Antibody variants against the phosphatase YwlE

The target is the bacterial low molecular weight protein-tyrosine-phosphatase YwlE: MNFLFICSKNQWRSPTAERIFGSHIGIHTRSAGTSRNARHSVNHADIEWADLIFVMEHKHKKHLAQYFGNLLSTKTVIVLDISDDYGYMDDELIEILTLSVSPYLPSLEPTT

The starting antibody Fv, with its heavy chain (HC) and light chain (LC) each numbered sequentially, is: VH: EVTLKESGPALVKPTQTLTLTCTFSGFPFDKEAEAVGWIRQPPGKALEWLANIRADDRKFYNPSLKNRLTISKDTSKNQVVLTMTNMDPVDTATYYCARHLAGEGMVWGQGTMVTVSS VL: DIQMTQSPSSLSASVGDRVTITCLASEDAKILLAWYQQKPGKAPKLLIYAISRLQSGVPSRFSGSGSGTDYTLTISSLQPEDFATYYCQQRFRGQWTFGGGTKVEIK

Structure prediction before any mutation:
């Protein structure tokens, strides 16, 4: 399954999610940002590639709907409600992401 | 399986320093977001968190007690050590060691009773 | 300084009763809110994590709910083995803050 993680700048929250779930068996991950100045700005290929799209905040879902509307209408978008209060690989961010995303993993596999 | 065992003196005199050792097994203590910490409970009273230490050696202390507490680890011995200075009879409690990891929850030791009296 | 205000501090109830315990956090717990059960002479046992998720082996009569700063543990039909003390816990900025506890006693 292909998981796409979206935040604004693609610096902290979405790269953390990409890393921690990228090692999960049966999961392939990407991350992107909604800002033009993001490390990797989200594009049509990312949306097409994704089976599930995880956005950190509701404003990111609104942005994707505005810029990718027709393509997005066939995709499941999950809002995680994770504020921009965390650095890369922050321990609380890792825990919040683990708890919020694990219900969508294809099986109940042990995490590290 | 994850296990933790507390060790230290059962009796401490007022003003002395308490040193407690948590010996753990079943995990190498090397994960991001993995923590080992200490919680105490005076007889008949609520649980009170004291301190925890992360695998990367970051330390967190209860703000009301932080000037009395020092936490450290020796991962080669599978140990986490708590030192608490200037003990007082109100510090009489059961002291628990616990390990937390995201997705696995919290595992507690059996606790050790520490009595502070002259 | 993070605080958890738990209420009531104690309650008396009969087998079969619905029991509700509340916890108020001084900071938004996000999803890092848990509930523990403790019986005398024992270490606490995890019941609920991530606000509403049952730990493996915990009976379905236990449920958790809430958001922001307000959280509730509910026991839908109290059983003899449920007479214990219950604690909420928040993890925030490295701190493991517990509520003051609620002692559930037989009426």
């Amino acid at each position: 399954m292909n998981f796409l993680f979206i935040c604004s700048k693609n610096q902290w929250r979405s790269p953390t999610a990409e890393r921690i779930f990228g090692s999960h068996i049966g999961i392939h991950t990407r991350s992107a940002g909604t800002s033009r100045n993001a490390r990797h700005s989200v594009n049509h290929a990312d949306i097409e590639w994704a089976d599930l799209i995880f956005v950190m905040e509701h404003k990111h879902k609104k942005h994707l709907a505005q810029y990718f509307g027709n393509l997005l209408s066939t995709k499941t978008v999950i809002v995680l409600d994770i504020s921009d209060d965390y650095g890369y690989m922050d321990d609380e961010l890792i825990e919040i992401l683990t708890l919020s995303v694990s219900p969508y993993l294809p099986s109940l596999e042990p995490t590290t | 399986e994850v296990t933790l065992k507390e060790s230290g003196p059962a009796l401490v005199k007022p003003t002395q320093t308490l040193t407690l050792t948590c010996t753990f097994s079943g995990f190498p203590f090397d994960k991001e977001a993995e923590a080992v910490g200490w919680i105490r409970q005076p007889p008949g009273k609520a649980l009170e968190w004291l301190a925890n230490i992360r695998a990367d050696d970051r330390k967190f202390y209860n703000p009301s007690l932080k000037n009395r507490l020092t936490i450290s680890k020796d991962t080669s011995k599978n140990q986490v050590v708590l030192t608490m200075t200037n003990m007082d009879p109100v510090d009489t409690a059961t002291y628990y060691c616990a390990r937390h990891l995201a997705g696995e929850g919290m595992v507690w030791g059996q606790g050790t009773m520490v009595t502070v009296s002259s | 300084d993070i605080q958890m205000t738990q209420s009531p501090s104690s309650l008396s109830a009969s087998v079969g009763d619905r029991v509700t315990i509340t916890c108020l956090a001084s900071e938004d717990a996000k999803i890092l809110l848990a509930w523990y059960q403790q019986k005398p002479g024992k270490a606490p046992k995890l019941l609920i994590y991530a606000i509403s998720r049952l730990q493996s082996g915990v009976p379905s009569r236990f449920s958790g709910s809430g958001s922001g700063t307000d959280y509730t543990l509910t026991i839908s039909s109290l059983q003899p083995e449920d007479f214990a003390t219950y604690y909420c816990q928040q993890r925030f900025r490295g701190q493991w803050t517990f509520g003051g506890g609620t002692k559930v006693e037989i009426k």

Every structure and outcome here comes from a computed prediction of the interface, not from measurement.

What happens with LC L32N, which puts a polar amide in CDR-L1?

Prediction: The variant comes out behind the starting design, which remains the baseline. LC Leu32 rests against target Glu92, Glu95 and Ile96. Asparagine keeps only Glu95 and adds a hydrogen bond to the backbone of target Asp91. The antibody shifts, gaining contacts with target Arg19 but losing others, including the HC Arg58 salt bridge to Asp91. Leucine's nonpolar bulk probably helps seat it on this helix.

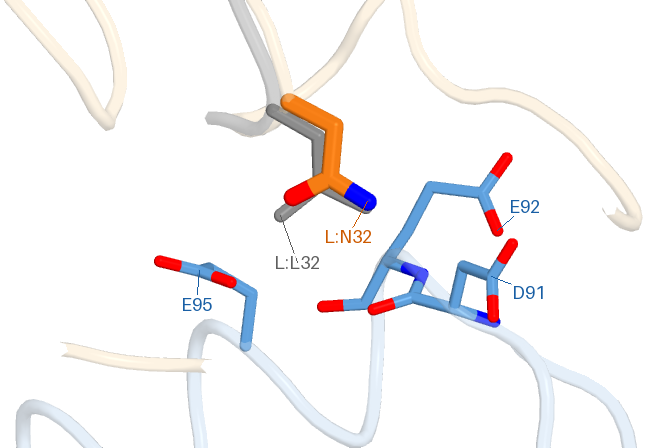
LC L32N by target Asp91, Glu92 and Glu95, with the old binder overlaid on the new pose, the old side chain gray, the new one orange and target residues blue. Dashes in these pictures mark polar contacts in a single prediction; the text counts only contacts that most of the models share.

How does LC R53K/R91Y fare, replacing arginines in CDR-L2 and CDR-L3?

Prediction: It falls far behind. In the baseline, LC Arg53 hydrogen-bonds to the backbone of target Leu99, and LC Arg91 forms a salt bridge with target Glu95. The variant cannot be placed reliably, so its contacts are unknown, and neither change can be blamed alone.

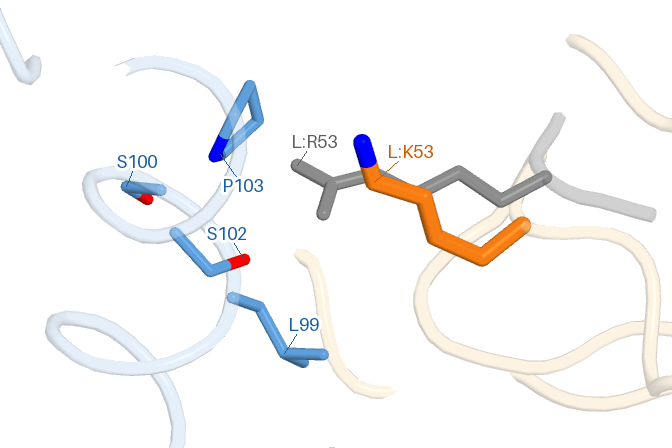
LC R53K, overlaid on the earlier pose, by target Leu99, Ser100, Ser102 and Pro103.

What about HC E32Y/LC F92P, in CDR-H1 and CDR-L3?

Prediction: This pair comes out ahead and becomes the baseline. HC Tyr32 keeps glutamate's contact with target Met89 and adds a hydrogen bond to target Arg19. LC position 92 only grazes target Glu92 either way, and LC Ala50 loses touch with target Leu99. Shedding a negative charge near an acidic surface may help, though the two changes are not separated.

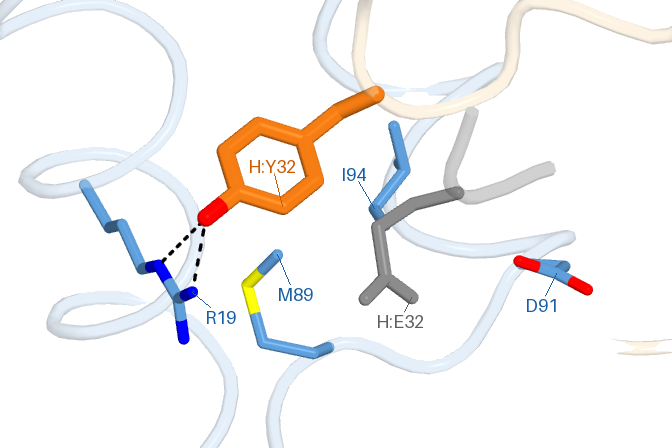
HC E32Y with target Arg19, Met89, Asp91 and Ile94.

Does reversing a charge in CDR-H2, with HC D56K, matter?

Prediction: The variant moves ahead, and the lysine is carried forward. Neither side chain holds a lasting contact with the target, although HC Tyr32 now reaches target Ile20. Direct contacts do not explain the gain; longer-range attraction to the acidic site is one possibility.

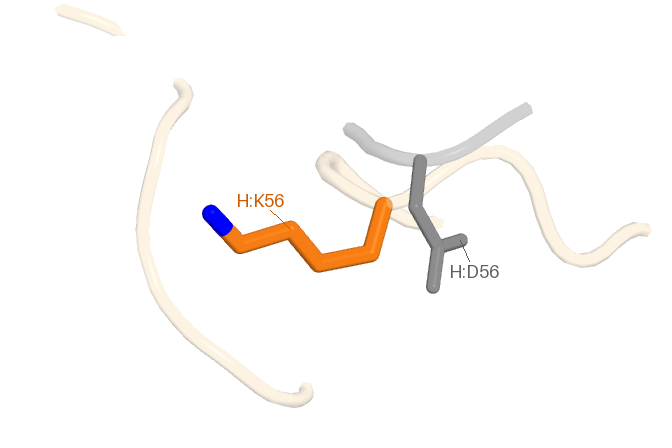
HC D56K, with no target residue near enough to draw.

Suppose two tyrosines are replaced, in CDR-H1 and the light framework, by HC Y32G/LC Y49R?

Prediction: The result lands far behind, with no dependable pose. In the baseline, HC Tyr32 engages target Arg19, Ile20 and Met89, while LC Tyr49 brushes target Leu99. Glycine removes a side chain and may loosen the loop, and arginine brings charge toward a nonpolar residue. Either could be responsible.

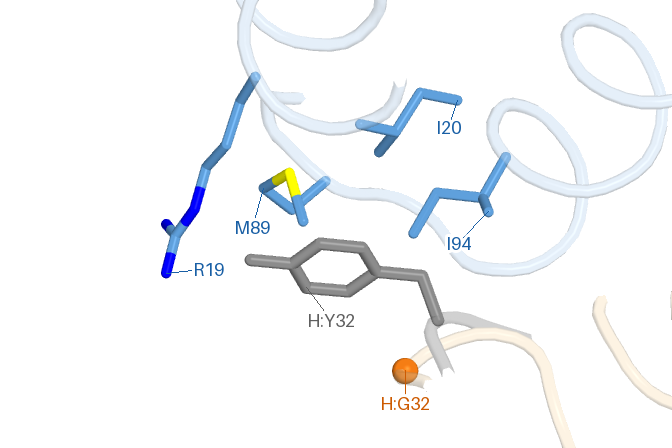
HC Y32G, overlaid on the earlier pose, by target Arg19, Ile20, Met89 and Ile94.

Where does LC L32V/R93L, in CDR-L1 and CDR-L3, end up?

Prediction: Far behind the baseline. The shorter LC Val32 touches target Glu95 but no longer Glu92 or Ile96, and LC Lys30 loses its hydrogen bond to target Tyr86 and its salt bridge to Glu92. LC position 93 still bonds to Glu92 through its backbone. Lost packing is a plausible cause, though removing a positive charge may also count.

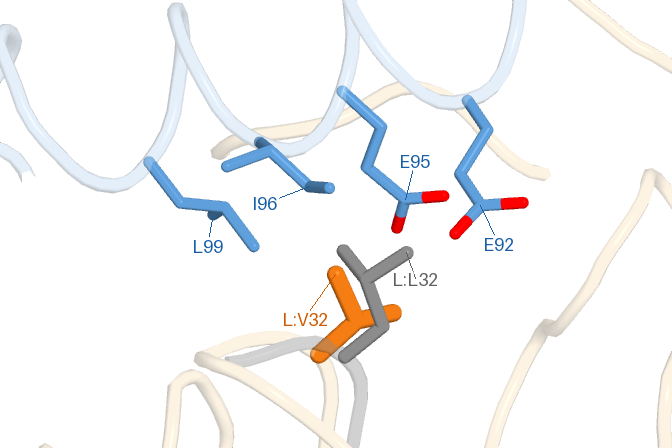
LC L32V with target Glu92, Glu95, Ile96 and Leu99.

What do larger side chains in CDR-H1 and CDR-L1 do, as in HC A33V/LC L32Y?

Prediction: They put the variant far behind. HC Ala33 ordinarily sits against target Ile94, and LC Leu32 against target Glu92, Glu95 and Ile96. No trustworthy pose emerges after the changes, so crowding at either site is only a guess.

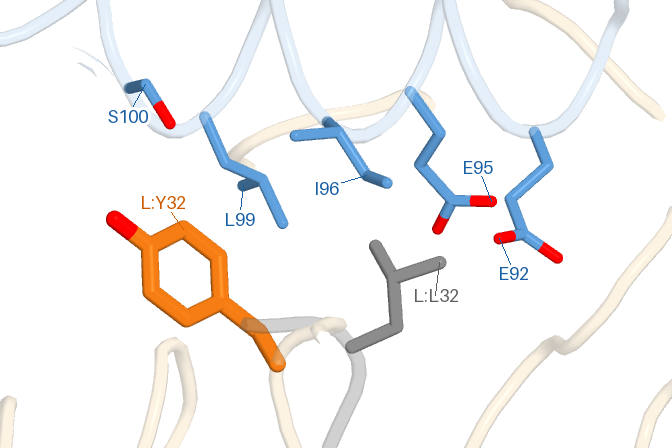
LC L32Y, overlaid on the earlier pose, by target Glu92, Glu95, Ile96, Leu99 and Ser100.

What follows when HC R54L makes a CDR-H2 residue nonpolar?

Prediction: The variant comes out about level, and the baseline stands. HC Arg54 only skims target Asp91 and Glu95, whereas leucine settles against Asp91. Meanwhile HC Phe60 loses contact with Asp91, and HC Tyr32 with target Ile20, so gains and losses may cancel.

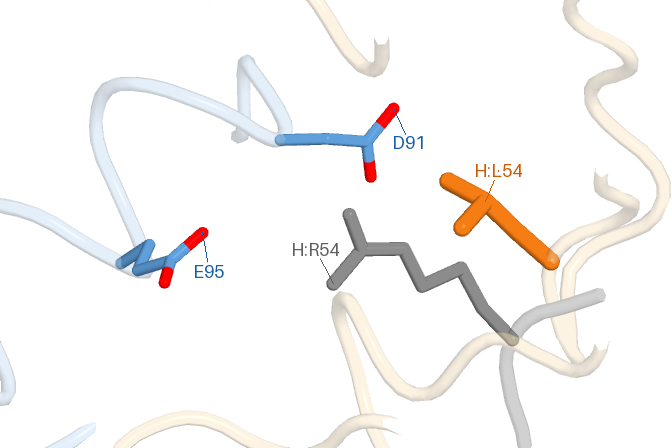
HC R54L with target Asp91 and Glu95.

How does CDR-L3 respond to LC P92R?

Prediction: Arginine comes out ahead and joins the baseline. Where proline hardly reaches target Glu92, arginine lies along it and forms a salt bridge. HC Ala33 gains contact with target Asp91, and LC Arg53 with target Pro103. The new charge pair seems to help outweigh losses elsewhere, including the HC Arg58 salt bridge to Asp91 and the LC Lys30 hydrogen bond to target Tyr86.

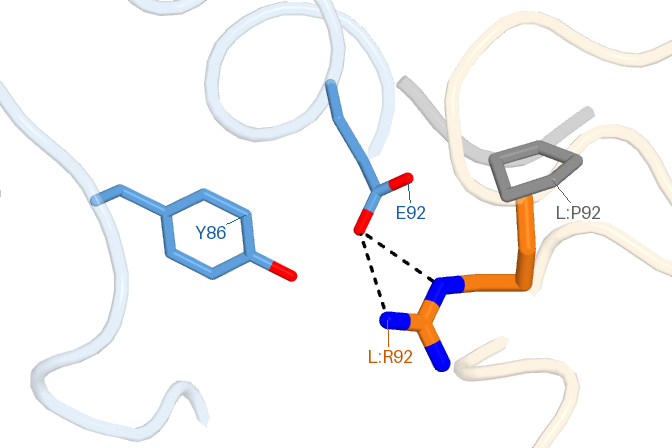
LC P92R with target Tyr86 and Glu92.

And if CDR-L1 gains an arginine while CDR-L2 loses one, in LC L32R/R53N?

Prediction: This variant drops far behind. LC Arg32 forms salt bridges with target Glu92 and Glu95, but both it and LC Lys30 are out of contact with target Ile96. LC Asn53 gives up arginine's hold on target Leu99 and Pro103. Added charge pairs apparently cannot repay these combined losses.

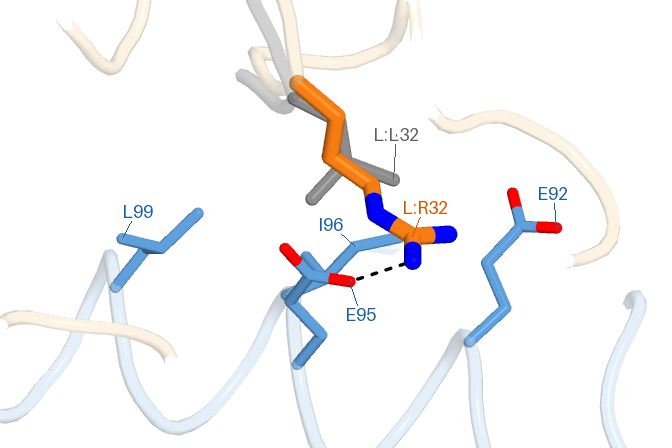
LC L32R with target Glu92, Glu95, Ile96 and Leu99.

What is the effect of a short, neutral side chain in CDR-L3, with LC R91T?

Prediction: It roughly ties with the baseline and is not kept. The LC Arg91 salt bridge to target Glu95 disappears, leaving threonine in faint contact with Glu92 and Glu95. However, HC Arg54 now pairs with Glu95 and HC Arg58 with target Asp91, which may compensate.

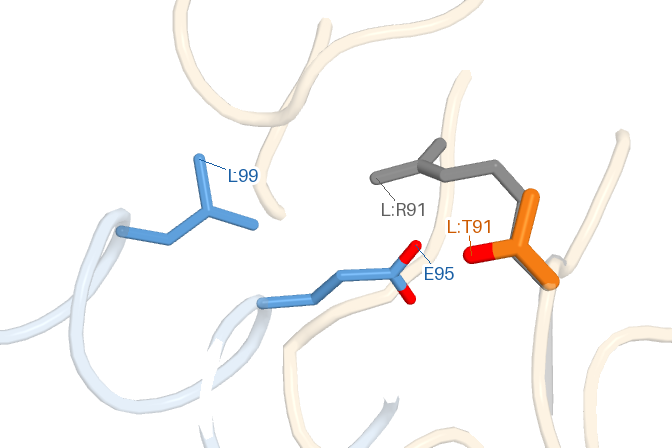
LC R91T with target Glu95 and Leu99.

How does HC Y32P/LC S52T, in CDR-H1 and CDR-L2, compare?

Prediction: It is about even, so the baseline stays. HC Pro32 retains target Met89 but lacks tyrosine's contacts with Arg19 and Ile94, while HC His100 gains a hydrogen bond to target Glu95. LC position 52 has no lasting contact in either form. The bond to Arg19 appears dispensable here.

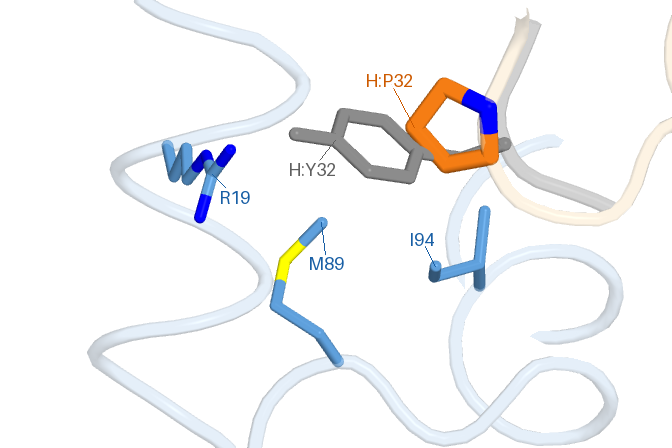
HC Y32P with target Arg19, Met89 and Ile94.

What if LC Y49M trades the framework ring for a flexible, nonpolar chain?

Prediction: The variant is neither clearly ahead nor behind, and tyrosine stays. LC Tyr49 leans on target Leu99 in this baseline, whereas methionine only brushes it. HC His100 gains its hydrogen bond to target Glu95, perhaps offsetting the looser fit.

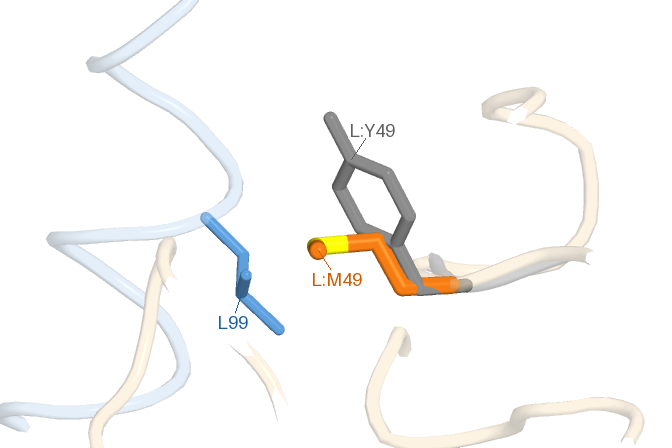
LC Y49M with target Leu99.

What comes of removing a CDR-L1 charge with LC K30L?

Prediction: The two run about level, and lysine is retained. Both side chains rest on target Ile96, suggesting that lysine's hydrocarbon stem does a job leucine can also do. New contacts elsewhere, including an HC Arg54 salt bridge to target Asp91, bring no clear advantage.

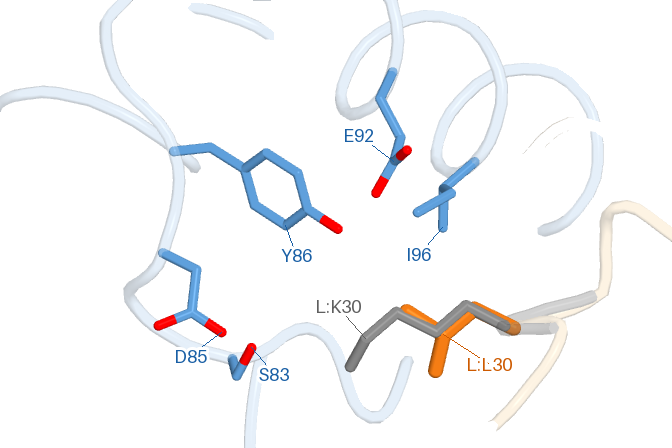
LC K30L with target Ser83, Asp85, Tyr86, Glu92 and Ile96.

How does LC R91K, exchanging one positive CDR-L3 residue for another, turn out?

Prediction: Roughly even, leaving the baseline in place. Despite its charge, lysine does not reproduce the salt bridge to target Glu95, and merely skims it and Glu92. HC Ala33 loses target Asp91, but HC His100 bonds to Glu95 and LC Ala50 meets target Leu99, possibly making up the difference.

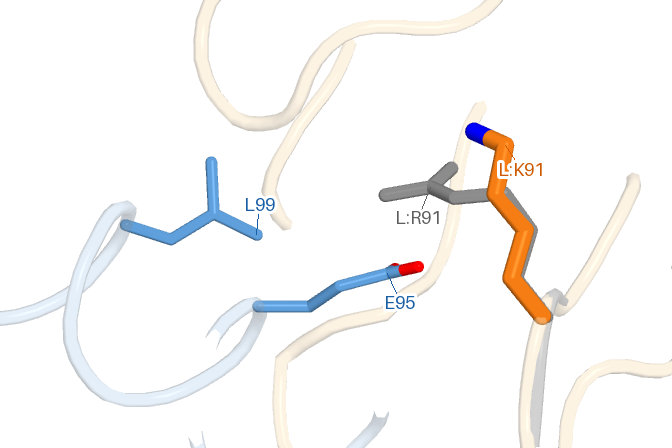
LC R91K with target Glu95 and Leu99.

What does a small, branched side chain do in CDR-H1, with HC Y32V?

Prediction: It comes out about level and is not adopted. Valine keeps the contact with target Ile94 but loses Arg19 and Met89. HC Arg54 gains a salt bridge to target Asp91, and HC His100 a hydrogen bond to target Glu95. A modest nonpolar contact seems sufficient here.

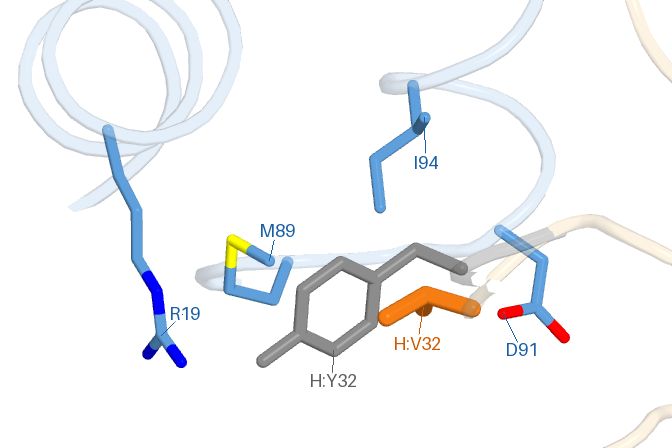
HC Y32V with target Arg19, Met89, Asp91 and Ile94.

The best design overall carries HC E32Y/HC D56K/LC F92R, the last by way of proline. It comes out far ahead of the start in the prediction, with a confidently modelled interface. Its sequence is: VH: EVTLKESGPALVKPTQTLTLTCTFSGFPFDKYAEAVGWIRQPPGKALEWLANIRAKDRKFYNPSLKNRLTISKDTSKNQVVLTMTNMDPVDTATYYCARHLAGEGMVWGQGTMVTVSS VL: DIQMTQSPSSLSASVGDRVTITCLASEDAKILLAWYQQKPGKAPKLLIYAISRLQSGVPSRFSGSGSGTDYTLTISSLQPEDFATYYCQQRRRGQWTFGGGTKVEIK

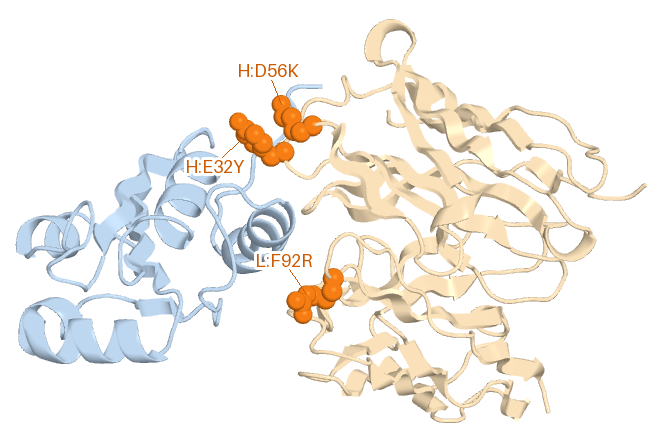
The whole final complex, with the target pale blue, the binder pale orange and side chains that differ from the start as orange spheres.

What, then, does this target want? The predictions favor a binder that covers both the acidic and the nonpolar residues of the target helix running from Asp91 to Pro103. LC Leu32 lies across Glu92, Glu95 and Ile96, LC Ile31 covers Ile96 and Leu99, HC Ala33 fits against Asp91 and Ile94, and HC His100 and Ala102 meet Glu95. Around this core, the gains traced to single changes both add positive charge: LC Arg92, paired with target Glu92, and HC Lys56, which has no steady contact.

At HC position 32, the predictions favor an uncharged side chain that reaches target Met89 or Ile94, with tyrosine, proline and valine faring similarly. They also tolerate leucine at HC 54 or LC 30, methionine at LC 49, and threonine or lysine at LC 91.

They argue most consistently against replacing LC Leu32, since every variant that does so falls behind, although only asparagine is tested alone. Keeping LC Arg53 against the backbone of target Leu99 also looks prudent, as does avoiding glycine at HC 32, valine at HC 33, arginine at LC 49, tyrosine at LC 91 and leucine at LC 93, but each of those cautions rests on paired changes.